# Reviewing a minibinder's interface with quinol monooxygenase

A proline with an exposed backbone carbonyl marks this site on quinol monooxygenase. It sits in a loop between a helical stretch and a strand, among mostly nonpolar neighbors. The binder is a helical miniprotein of 91 residues.

Target sequence: MSDSVVAVVTFRPLPGRGPEVVELLAPIIAGVHEEPGCLLYALNEASDGSFWFVEKWATAADAERHSRSSPALPVLAERLSPLLEGVPVIVQGVAHPLGDPVKGAL

Starting binder sequence: GVLTVDELRAMLFMANYMSPEEILEALPKLKESLEEAKKKGKLTKKYVKLAKEVADQMKKVVKEEPNISEEMKKQLDKKLKEVDKAIKEAQ

Folding the sequences together gives this model.
């Protein structure tokens, strides 16, 4: 029995390219939301211009399927990567829902 | 042939998601690209730096892969060393 999986994926657009990244990602994000087990796939922007996704997947198998086989990944590699500095950094783990069940849960 | 800068960037992005088998297939292509670009006088600092980033990311992915066989790891380590050598000779 697997628990849900959470991930944070951080990346930085080239200077001035943040709006292009947001526009590019909109239809891609919509597609990821249709993938089995996708419970959260949300784009965020920091004040320093970096971005991060917060992701939640219903099971480890769902997360693995996304990371190995998602049709979004080739599109991101082709279209997003030229807009980025470096490589995205991925931190993946399991959630610890604590406290209030709404406020303490991803 | 010689991989473009855009192809190297895509490879760098995809390295996070590649299986050991896919990495094993990609490493000779990266080595050949560096060698051919050097032969043609087409190496730039940007190109070599990006190729190094790709190799470094693939090393990280291989090191962190939980289900890699000893035979596959040995093959990957050998190919990574060959790429490292090509990068050093390109610098």
């Amino acid at each position: 029995m697997s628990d849900s999986v959470v991930a944070v994926v951080t990346f930085r657009p080239l200077p001035g390219r943040g709006p292009e990244v947001v526009e590019l990602l909109a239809p891609i994000i919509a597609g990821v939301h249709e993938e089995p087990g996708c419970l959260l796939y949300a784009l965020n922007e920091a004040s320093d211009g970096s971005f991060w996704f917060v992701e939640k997947w219903a099971t480890a198998a769902d997360a693995e399927r996304h990371s190995r086989s998602s049709p979004a990944l080739p599109v991101l590699a082709e279209r997003l990567s030229p807009l980025l500095e470096g490589v995205p950094v991925i931190v993946q783990g399991v959630a610890h829902p604590l406290g209030d069940p709404v406020k303490g849960a991803l | 042939g010689v991989l473009t800068v855009d192809e190297l960037r895509a490879m760098l992005f995809m390295a996070n998601y590649m299986s050991p088998e896919e990495i094993l297939e990609a490493l000779p292509k990266l080595k050949e690209s560096l060698e051919e670009a050097k032969k043609k006088g087409k190496l730039t600092k940007k190109y070599v730096k990006l190729a190094k980033e790709v190799a470094d990311q693939m090393k990280k992915v291989v090191k962190e892969e939980p289900n890699i066989s000893e035979e596959m790891k040995k093959q990957l380590d050998k190919k990574l060393k060959e790429v490292d050598k090509a990068i050093k000779e390109a610098q």

The structures are computational models, and all outcomes are predicted from them, not measured.

That proline is the target's P88. Along the binder's first helix, N16 hydrogen-bonds to its backbone and F13 packs between it and target L76, A77 and S81. Binder R9, A10, L12, M14 and Y17 fill out this face, while Q57 reaches target V87 from the third helix. Each trial mutates the running best and is compared with it.

## Trial 1: D6N, V48I, K79R

These mutations are expected to help and become the running best. Binder position 6 grazes target P82 as either aspartate or asparagine, while positions 48 and 79, in the third and fourth helices, have no lasting target contact. Removing a charge beside a nonpolar ring may be useful, but the contacts do not explain the gain.

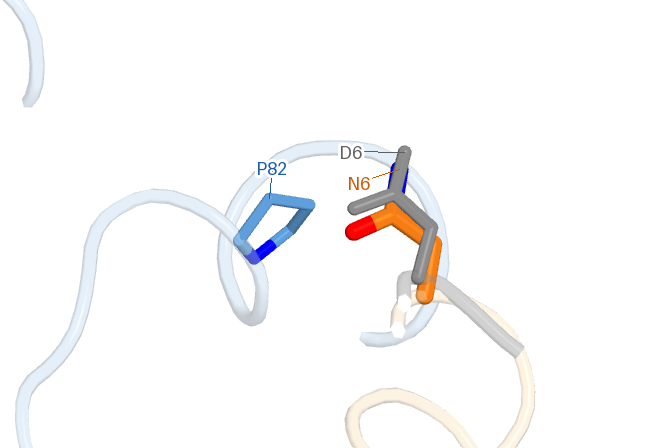
D6N beside target P82, with the old side chain gray, the new one orange and the target blue. Throughout, dashed lines are the polar contacts of just the one model drawn; some don't hold up in repeat predictions, and the text doesn't count them.

## Trial 2: M14S, Q57W

The calculation strongly disfavors this pair and finds no reliable binding pose. Binder M14 covers target L73 and A77 in the running best, and serine probably lacks the reach to do so. Tryptophan may also be too bulky for binder Q57's place against target V87.

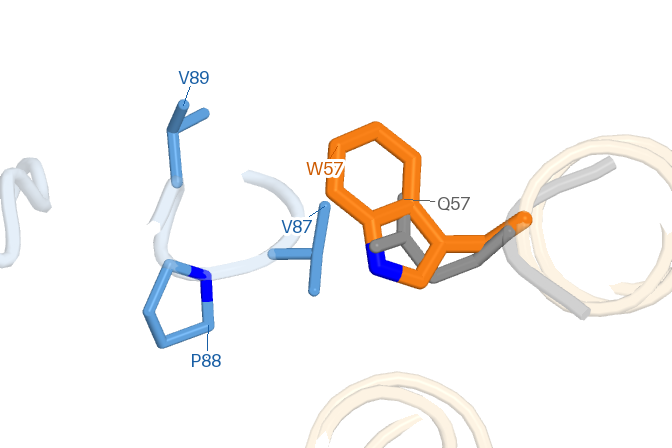
Q57W with target V87, P88 and V89.

## Trial 3: Y17E, S19I, K60R

This variant is a much poorer predicted binder, with an uncertain placement. Binder Y17 ordinarily rests against target S67, L73 and I90, and its backbone hydrogen-bonds to R68. Glutamate brings charge to a largely greasy patch, making it a likelier cause than the mutations at binder S19 and K60, which only brush target R68 and V89, respectively.

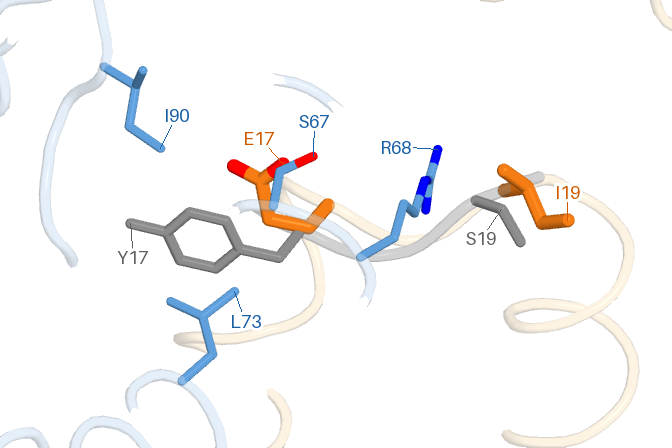
Y17E and S19I with target S67, R68, L73 and I90.

## Trial 4: A10S, L12I, Y17F

Together these are predicted to weaken binding sharply, leaving no dependable pose. Each looks mild: serine adds a hydroxyl against target A77, isoleucine moves a branch toward the backbone beside target V87, and phenylalanine keeps the ring but drops its hydroxyl. Which change matters is unresolved.

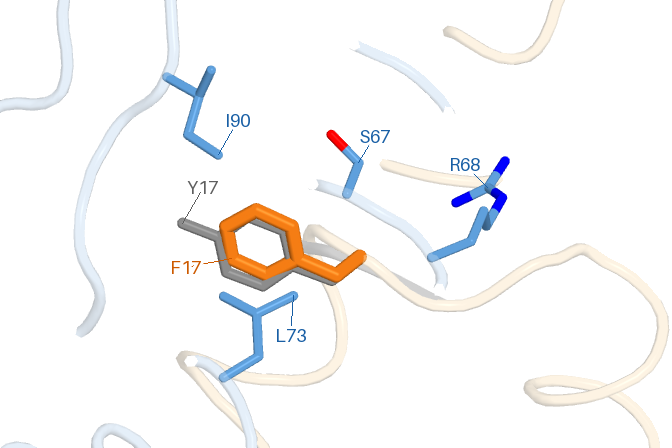
Y17F laid onto the earlier design's pose, with target S67, R68, L73 and I90.

## Trial 5: K46L, A51G

The calculation favors this pair, and both mutations carry forward. Neither third-helix position holds a steady target contact before or after, yet binder R9 gains a hydrogen bond to the backbone of target L84. A small shift in the helical bundle could be responsible, though that is an inference.

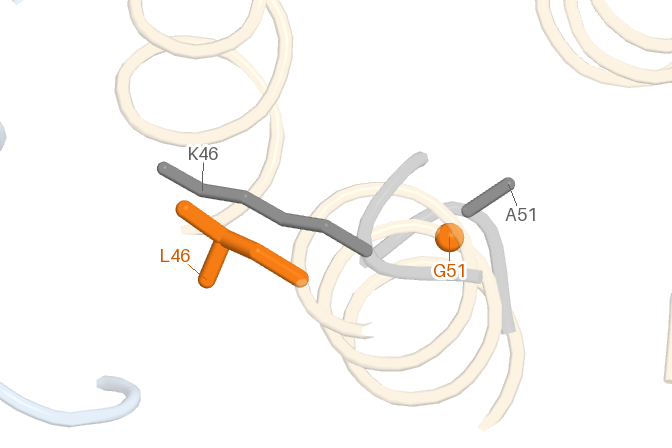
K46L and A51G, with no target residue close enough to draw.

## Trial 6: A10K, Q57N

These mutations are expected to hurt considerably. Binder K10 still packs on target A77 and forms a salt bridge with E78, but the backbone hydrogen bond that A10 makes to S81 in the running best disappears. Binder N6 also loses its packing on target P82, and binder M14 on target L73. Binder N57 keeps the contact with target V87, so the likelier explanation is that the long lysine displaces the first helix.

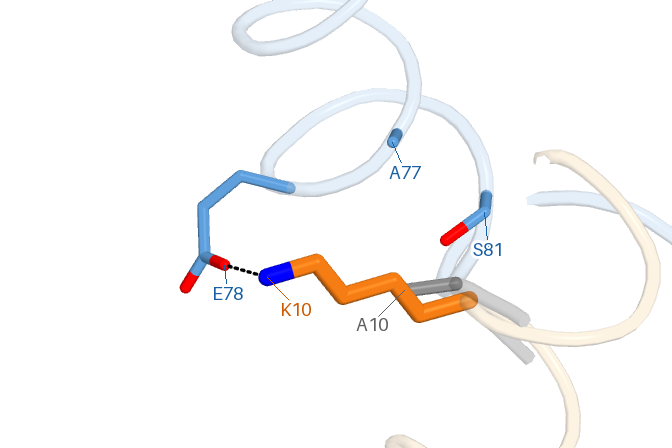
A10K with target A77, E78 and S81.

## Trial 7: I48A, K59R

Predicted binding is essentially unchanged, and the running best stays. Both positions lie in the binder's third helix and make no consistent target contact in either form, which fits their apparent tolerance.

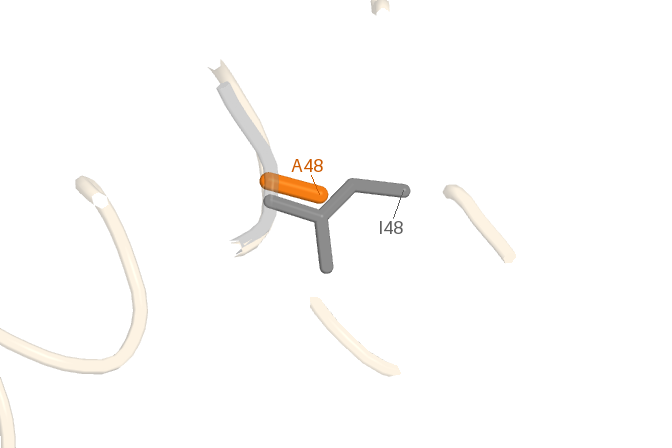
I48A, with no target residue near enough to show.

## Trial 8: R9I, K60F

This pair is heavily disfavored by the calculation, which cannot place the binder with confidence. Binder R9 lies along target S81 and P82 and hydrogen-bonds to the L84 backbone. Isoleucine has neither its length nor a side-chain donor. Binder K60 has no steady target contact to lose, though phenylalanine there could contribute.

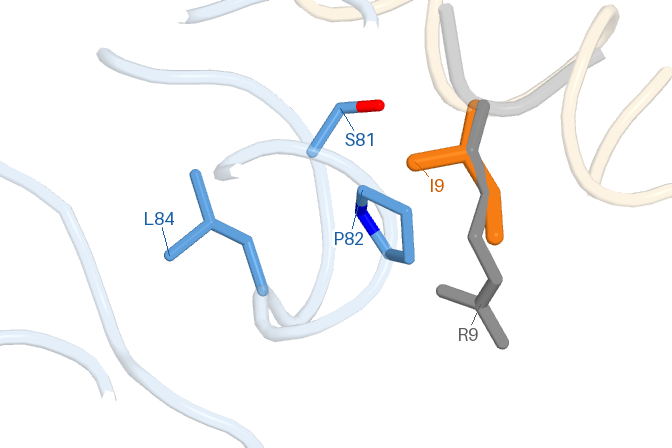
R9I laid onto the earlier design's pose, with target S81, P82 and L84.

## Trial 9: R9K, L12I, K49Q

The result is a far poorer predicted binder without a trustworthy pose. Lysine keeps the charge of binder R9 but may not reproduce its bond to target L84. Isoleucine reshapes the side chain lying on target G86 and V87, while binder K49 has no regular contact. L12I recurs from trial 4, so it is suspect, though never isolated.

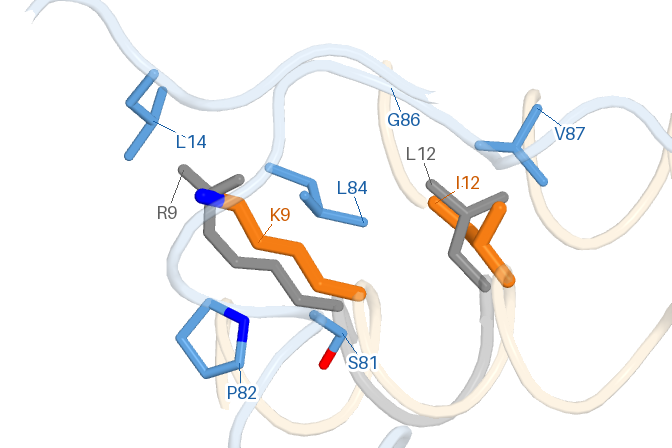
R9K and L12I with target L14, S81, P82, L84, G86 and V87.

## Trial 10: A10P, N16Y

A large weakening of binding is predicted, and the pose is unresolved. Proline lacks a backbone NH and may distort the binder's helix where it meets target A77 and S81. Tyrosine replaces the compact amide that bonds to target P88 and packs on I90. Either could be enough.

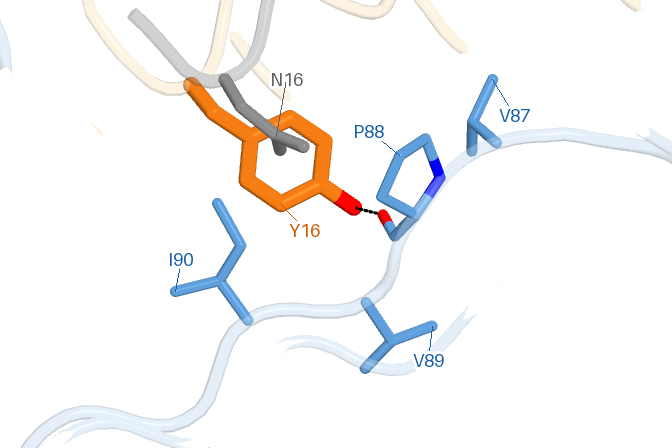
N16Y with target V87, P88, V89 and I90.

## Trial 11: A15S, Q57N

This pair is predicted to strengthen binding and becomes the running best. Binder position 15 has no steady target contact as alanine or serine, and the shorter amide at 57 still packs on target V87. These contacts offer no clear reason for the gain. Q57N is evidently tolerated here, which points toward A10K as the problem in trial 6.

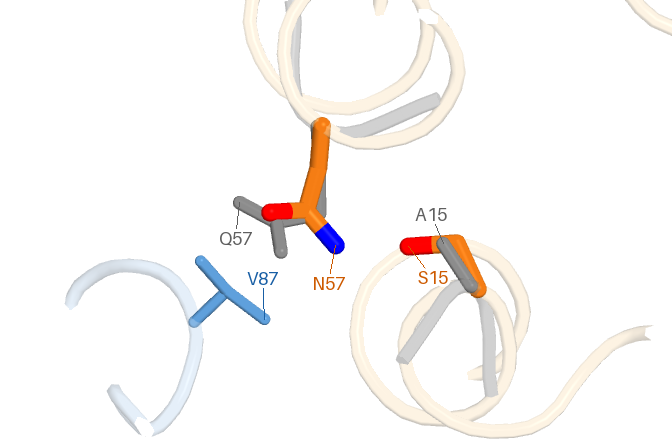
Q57N and A15S with target V87.

## Trial 12: L12Q, N16Y, E53V

The calculation strongly disfavors this set and yields no convincing pose. Glutamine puts a polar group where binder L12 covers target G86 and V87, and tyrosine again may crowd the approach to P88. Binder E53 only skims target G86, so its replacement seems less important.

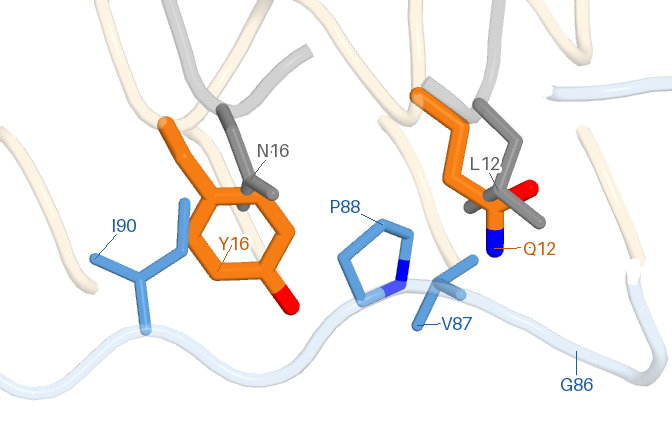
N16Y and L12Q with target G86, V87, P88 and I90.

## Trial 13: R9F, F13L, E53Y

These substitutions are expected to hurt badly, with the binder's placement left uncertain. Phenylalanine cannot supply binder R9's hydrogen bond to target L84. Leucine remains hydrophobic but probably fills less of the space among target L76, A77, S81 and P88. Tyrosine also adds bulk near target G86.

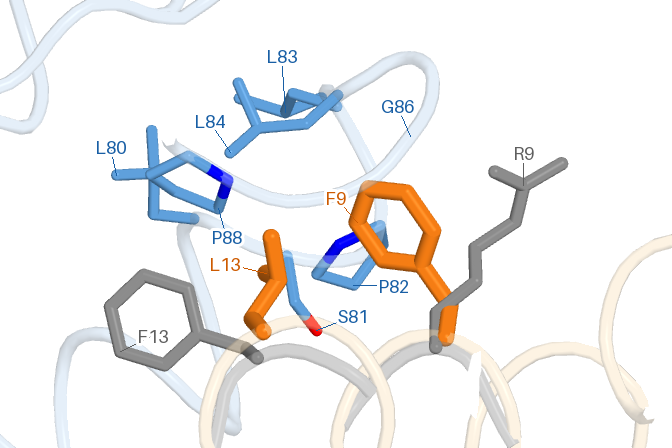
F13L and R9F laid onto the earlier design's pose, with target L80, S81, P82, L83, L84, G86 and P88.

## Trial 14: Y17N, E65I

This variant is a much poorer predicted binder. Binder N17 hydrogen-bonds to the backbone of target S67, bonds through its own backbone to R68 and still touches L73, while binder F13 gains packing on target L84. However, the tyrosine's packing on S67 and I90 is gone. Binder loop position 65 has no stable target contact either way, suggesting that the new bonds cannot replace the ring's coverage.

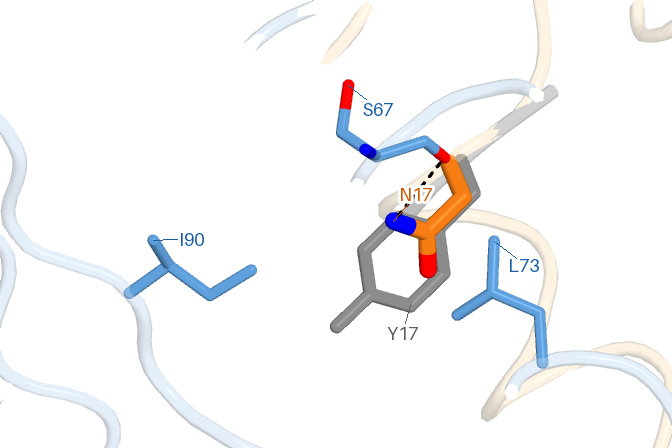
Y17N with target S67, L73 and I90.

## Trial 15: A10L, N16D

Binding is predicted to weaken greatly, and no reliable pose emerges. Leucine may overfill binder A10's space against target A77 and S81. Aspartate matches binder N16 in size, but its carboxylate cannot donate a hydrogen bond to the carbonyl of target P88.

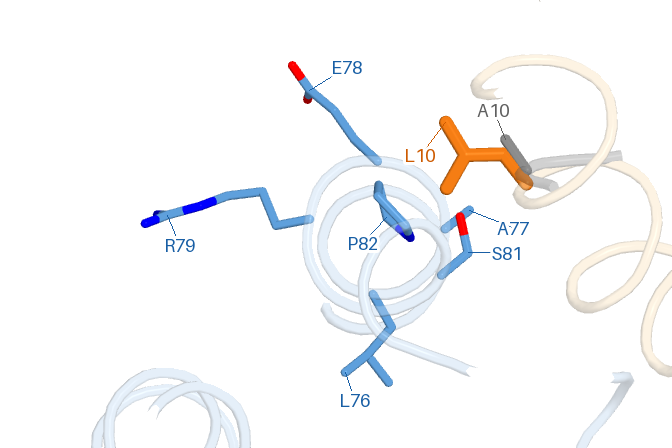
A10L laid onto the earlier design's pose, with target L76, A77, E78, R79, S81 and P82.

## Trial 16: N6Y, A10L, E53Y

This combination is strongly disfavored, and the calculation settles on no clear pose. All the replacements add bulk: at binder 6 against target P82, at 10 against A77, and at 53 near G86. The recurrence of A10L fits a tight space there, without proving it.

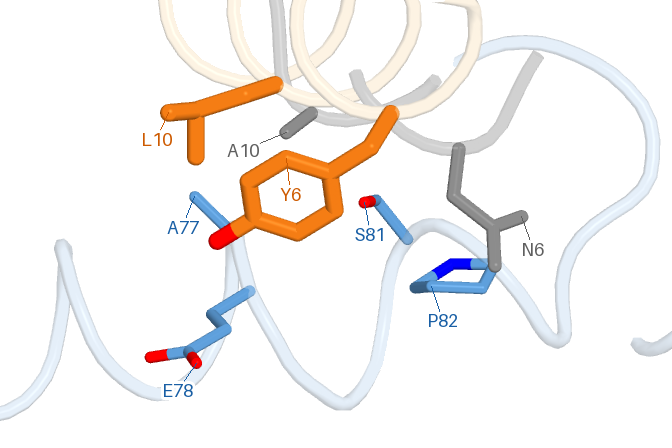
A10L and N6Y with target A77, E78, S81 and P82.

## Trial 17: L12Y, E53Q

The pair is expected to hurt substantially. Binder Y12 keeps contact with target V87 but loses G86, and position 53 loses its faint touch on G86 too. Further along, binder N6 leaves target P82, and the hydrogen bonds from binder R9 to target L84 and binder A10 to target S81 vanish. The larger ring may lever the helix away.

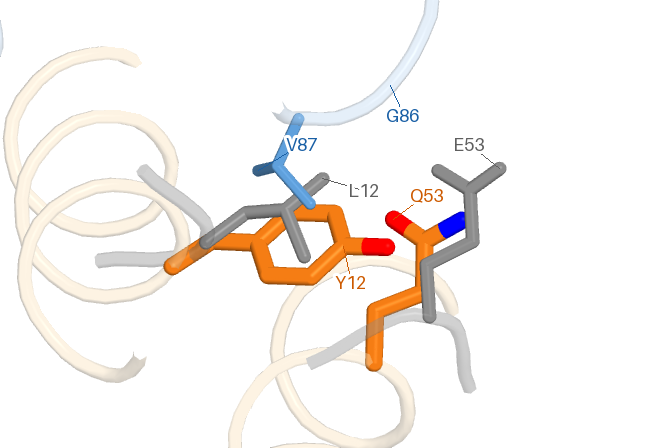
L12Y and E53Q with target G86 and V87.

## Trial 18: L12W, F13N

These mutations give a far poorer predicted binder that cannot be confidently positioned. Tryptophan may crowd target G86 and V87, while a small, polar asparagine probably leaves binder F13's hollow between target L76 and P88 underfilled.

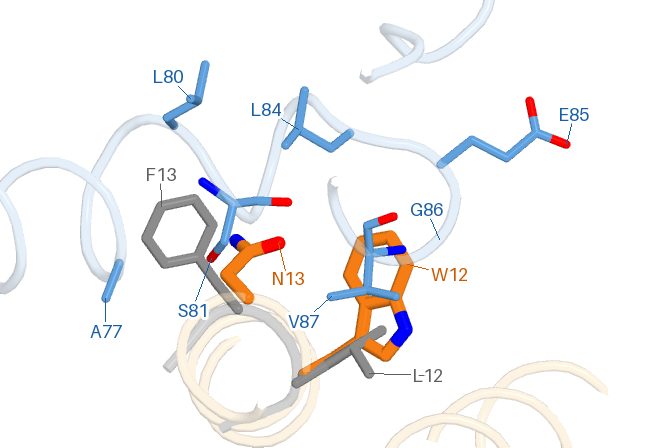
F13N and L12W laid onto the earlier design's pose, with target A77, L80, S81, L84, E85, G86 and V87.

## Trial 19: N16T, E25D, M58L

This set is predicted to weaken binding markedly. Binder T16 retains both the hydrogen bond to target P88 and the packing on I90, and binder positions 25 and 58 stay without steady target contacts. The contacts leave the loss unexplained, although threonine and aspartate both tend to suit helices poorly.

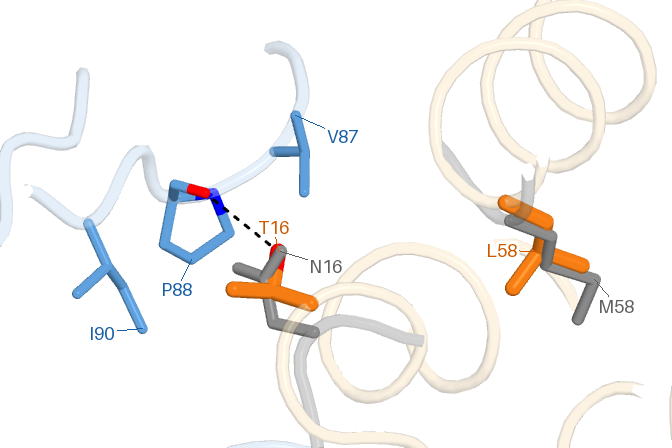
N16T and M58L with target V87, P88 and I90.

## The resulting design

The overall best comes from trial 11 and carries D6N, A15S, K46L, V48I, A51G, Q57N and K79R. It is a far better predicted binder than the start, with a confidently modelled interface.

Final binder sequence: GVLTVNELRAMLFMSNYMSPEEILEALPKLKESLEEAKKKGKLTKLYIKLGKEVADNMKKVVKEEPNISEEMKKQLDKRLKEVDKAIKEAQ

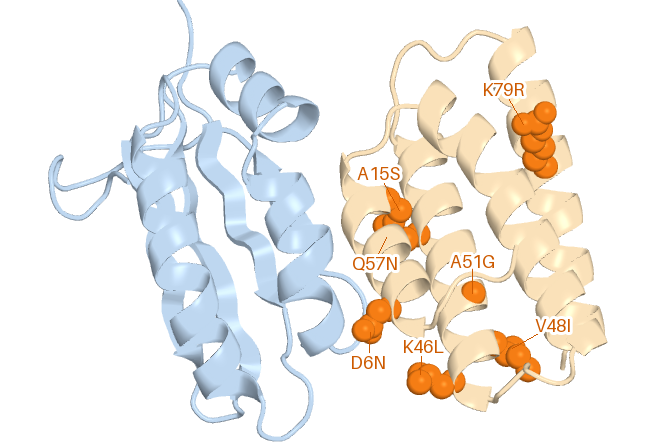
The final complex, with the target pale blue, the binder pale orange and side chains that differ from the start as orange spheres.

## What this target wants

The predictions favor keeping the binder's first-helix face intact. They support an aromatic F13 among target L76, A77, S81 and P88, with hydrophobic M14 on L73 and A77, and Y17 spanning S67, L73 and I90. Binder A10 appears best kept small against target A77 and S81, and L12 best kept as leucine over G86 and V87.

The favored polar anchors are binder R9 and N16, which hydrogen-bond to the target backbone at L84 and P88. At the edges, small neutral amides at binder 6 and 57 fit against target P82 and V87.

The predictions argue against adding bulk at binder 10, 12 or 16, shrinking the rings at 13 or 17, or trading close packing for a new salt bridge or hydrogen bond. Even conservative swaps on this face appear in strongly disfavored variants, while the predicted gains come from mutations at its edges or away from it. Because every trial combines mutations, these preferences for individual positions remain inferences.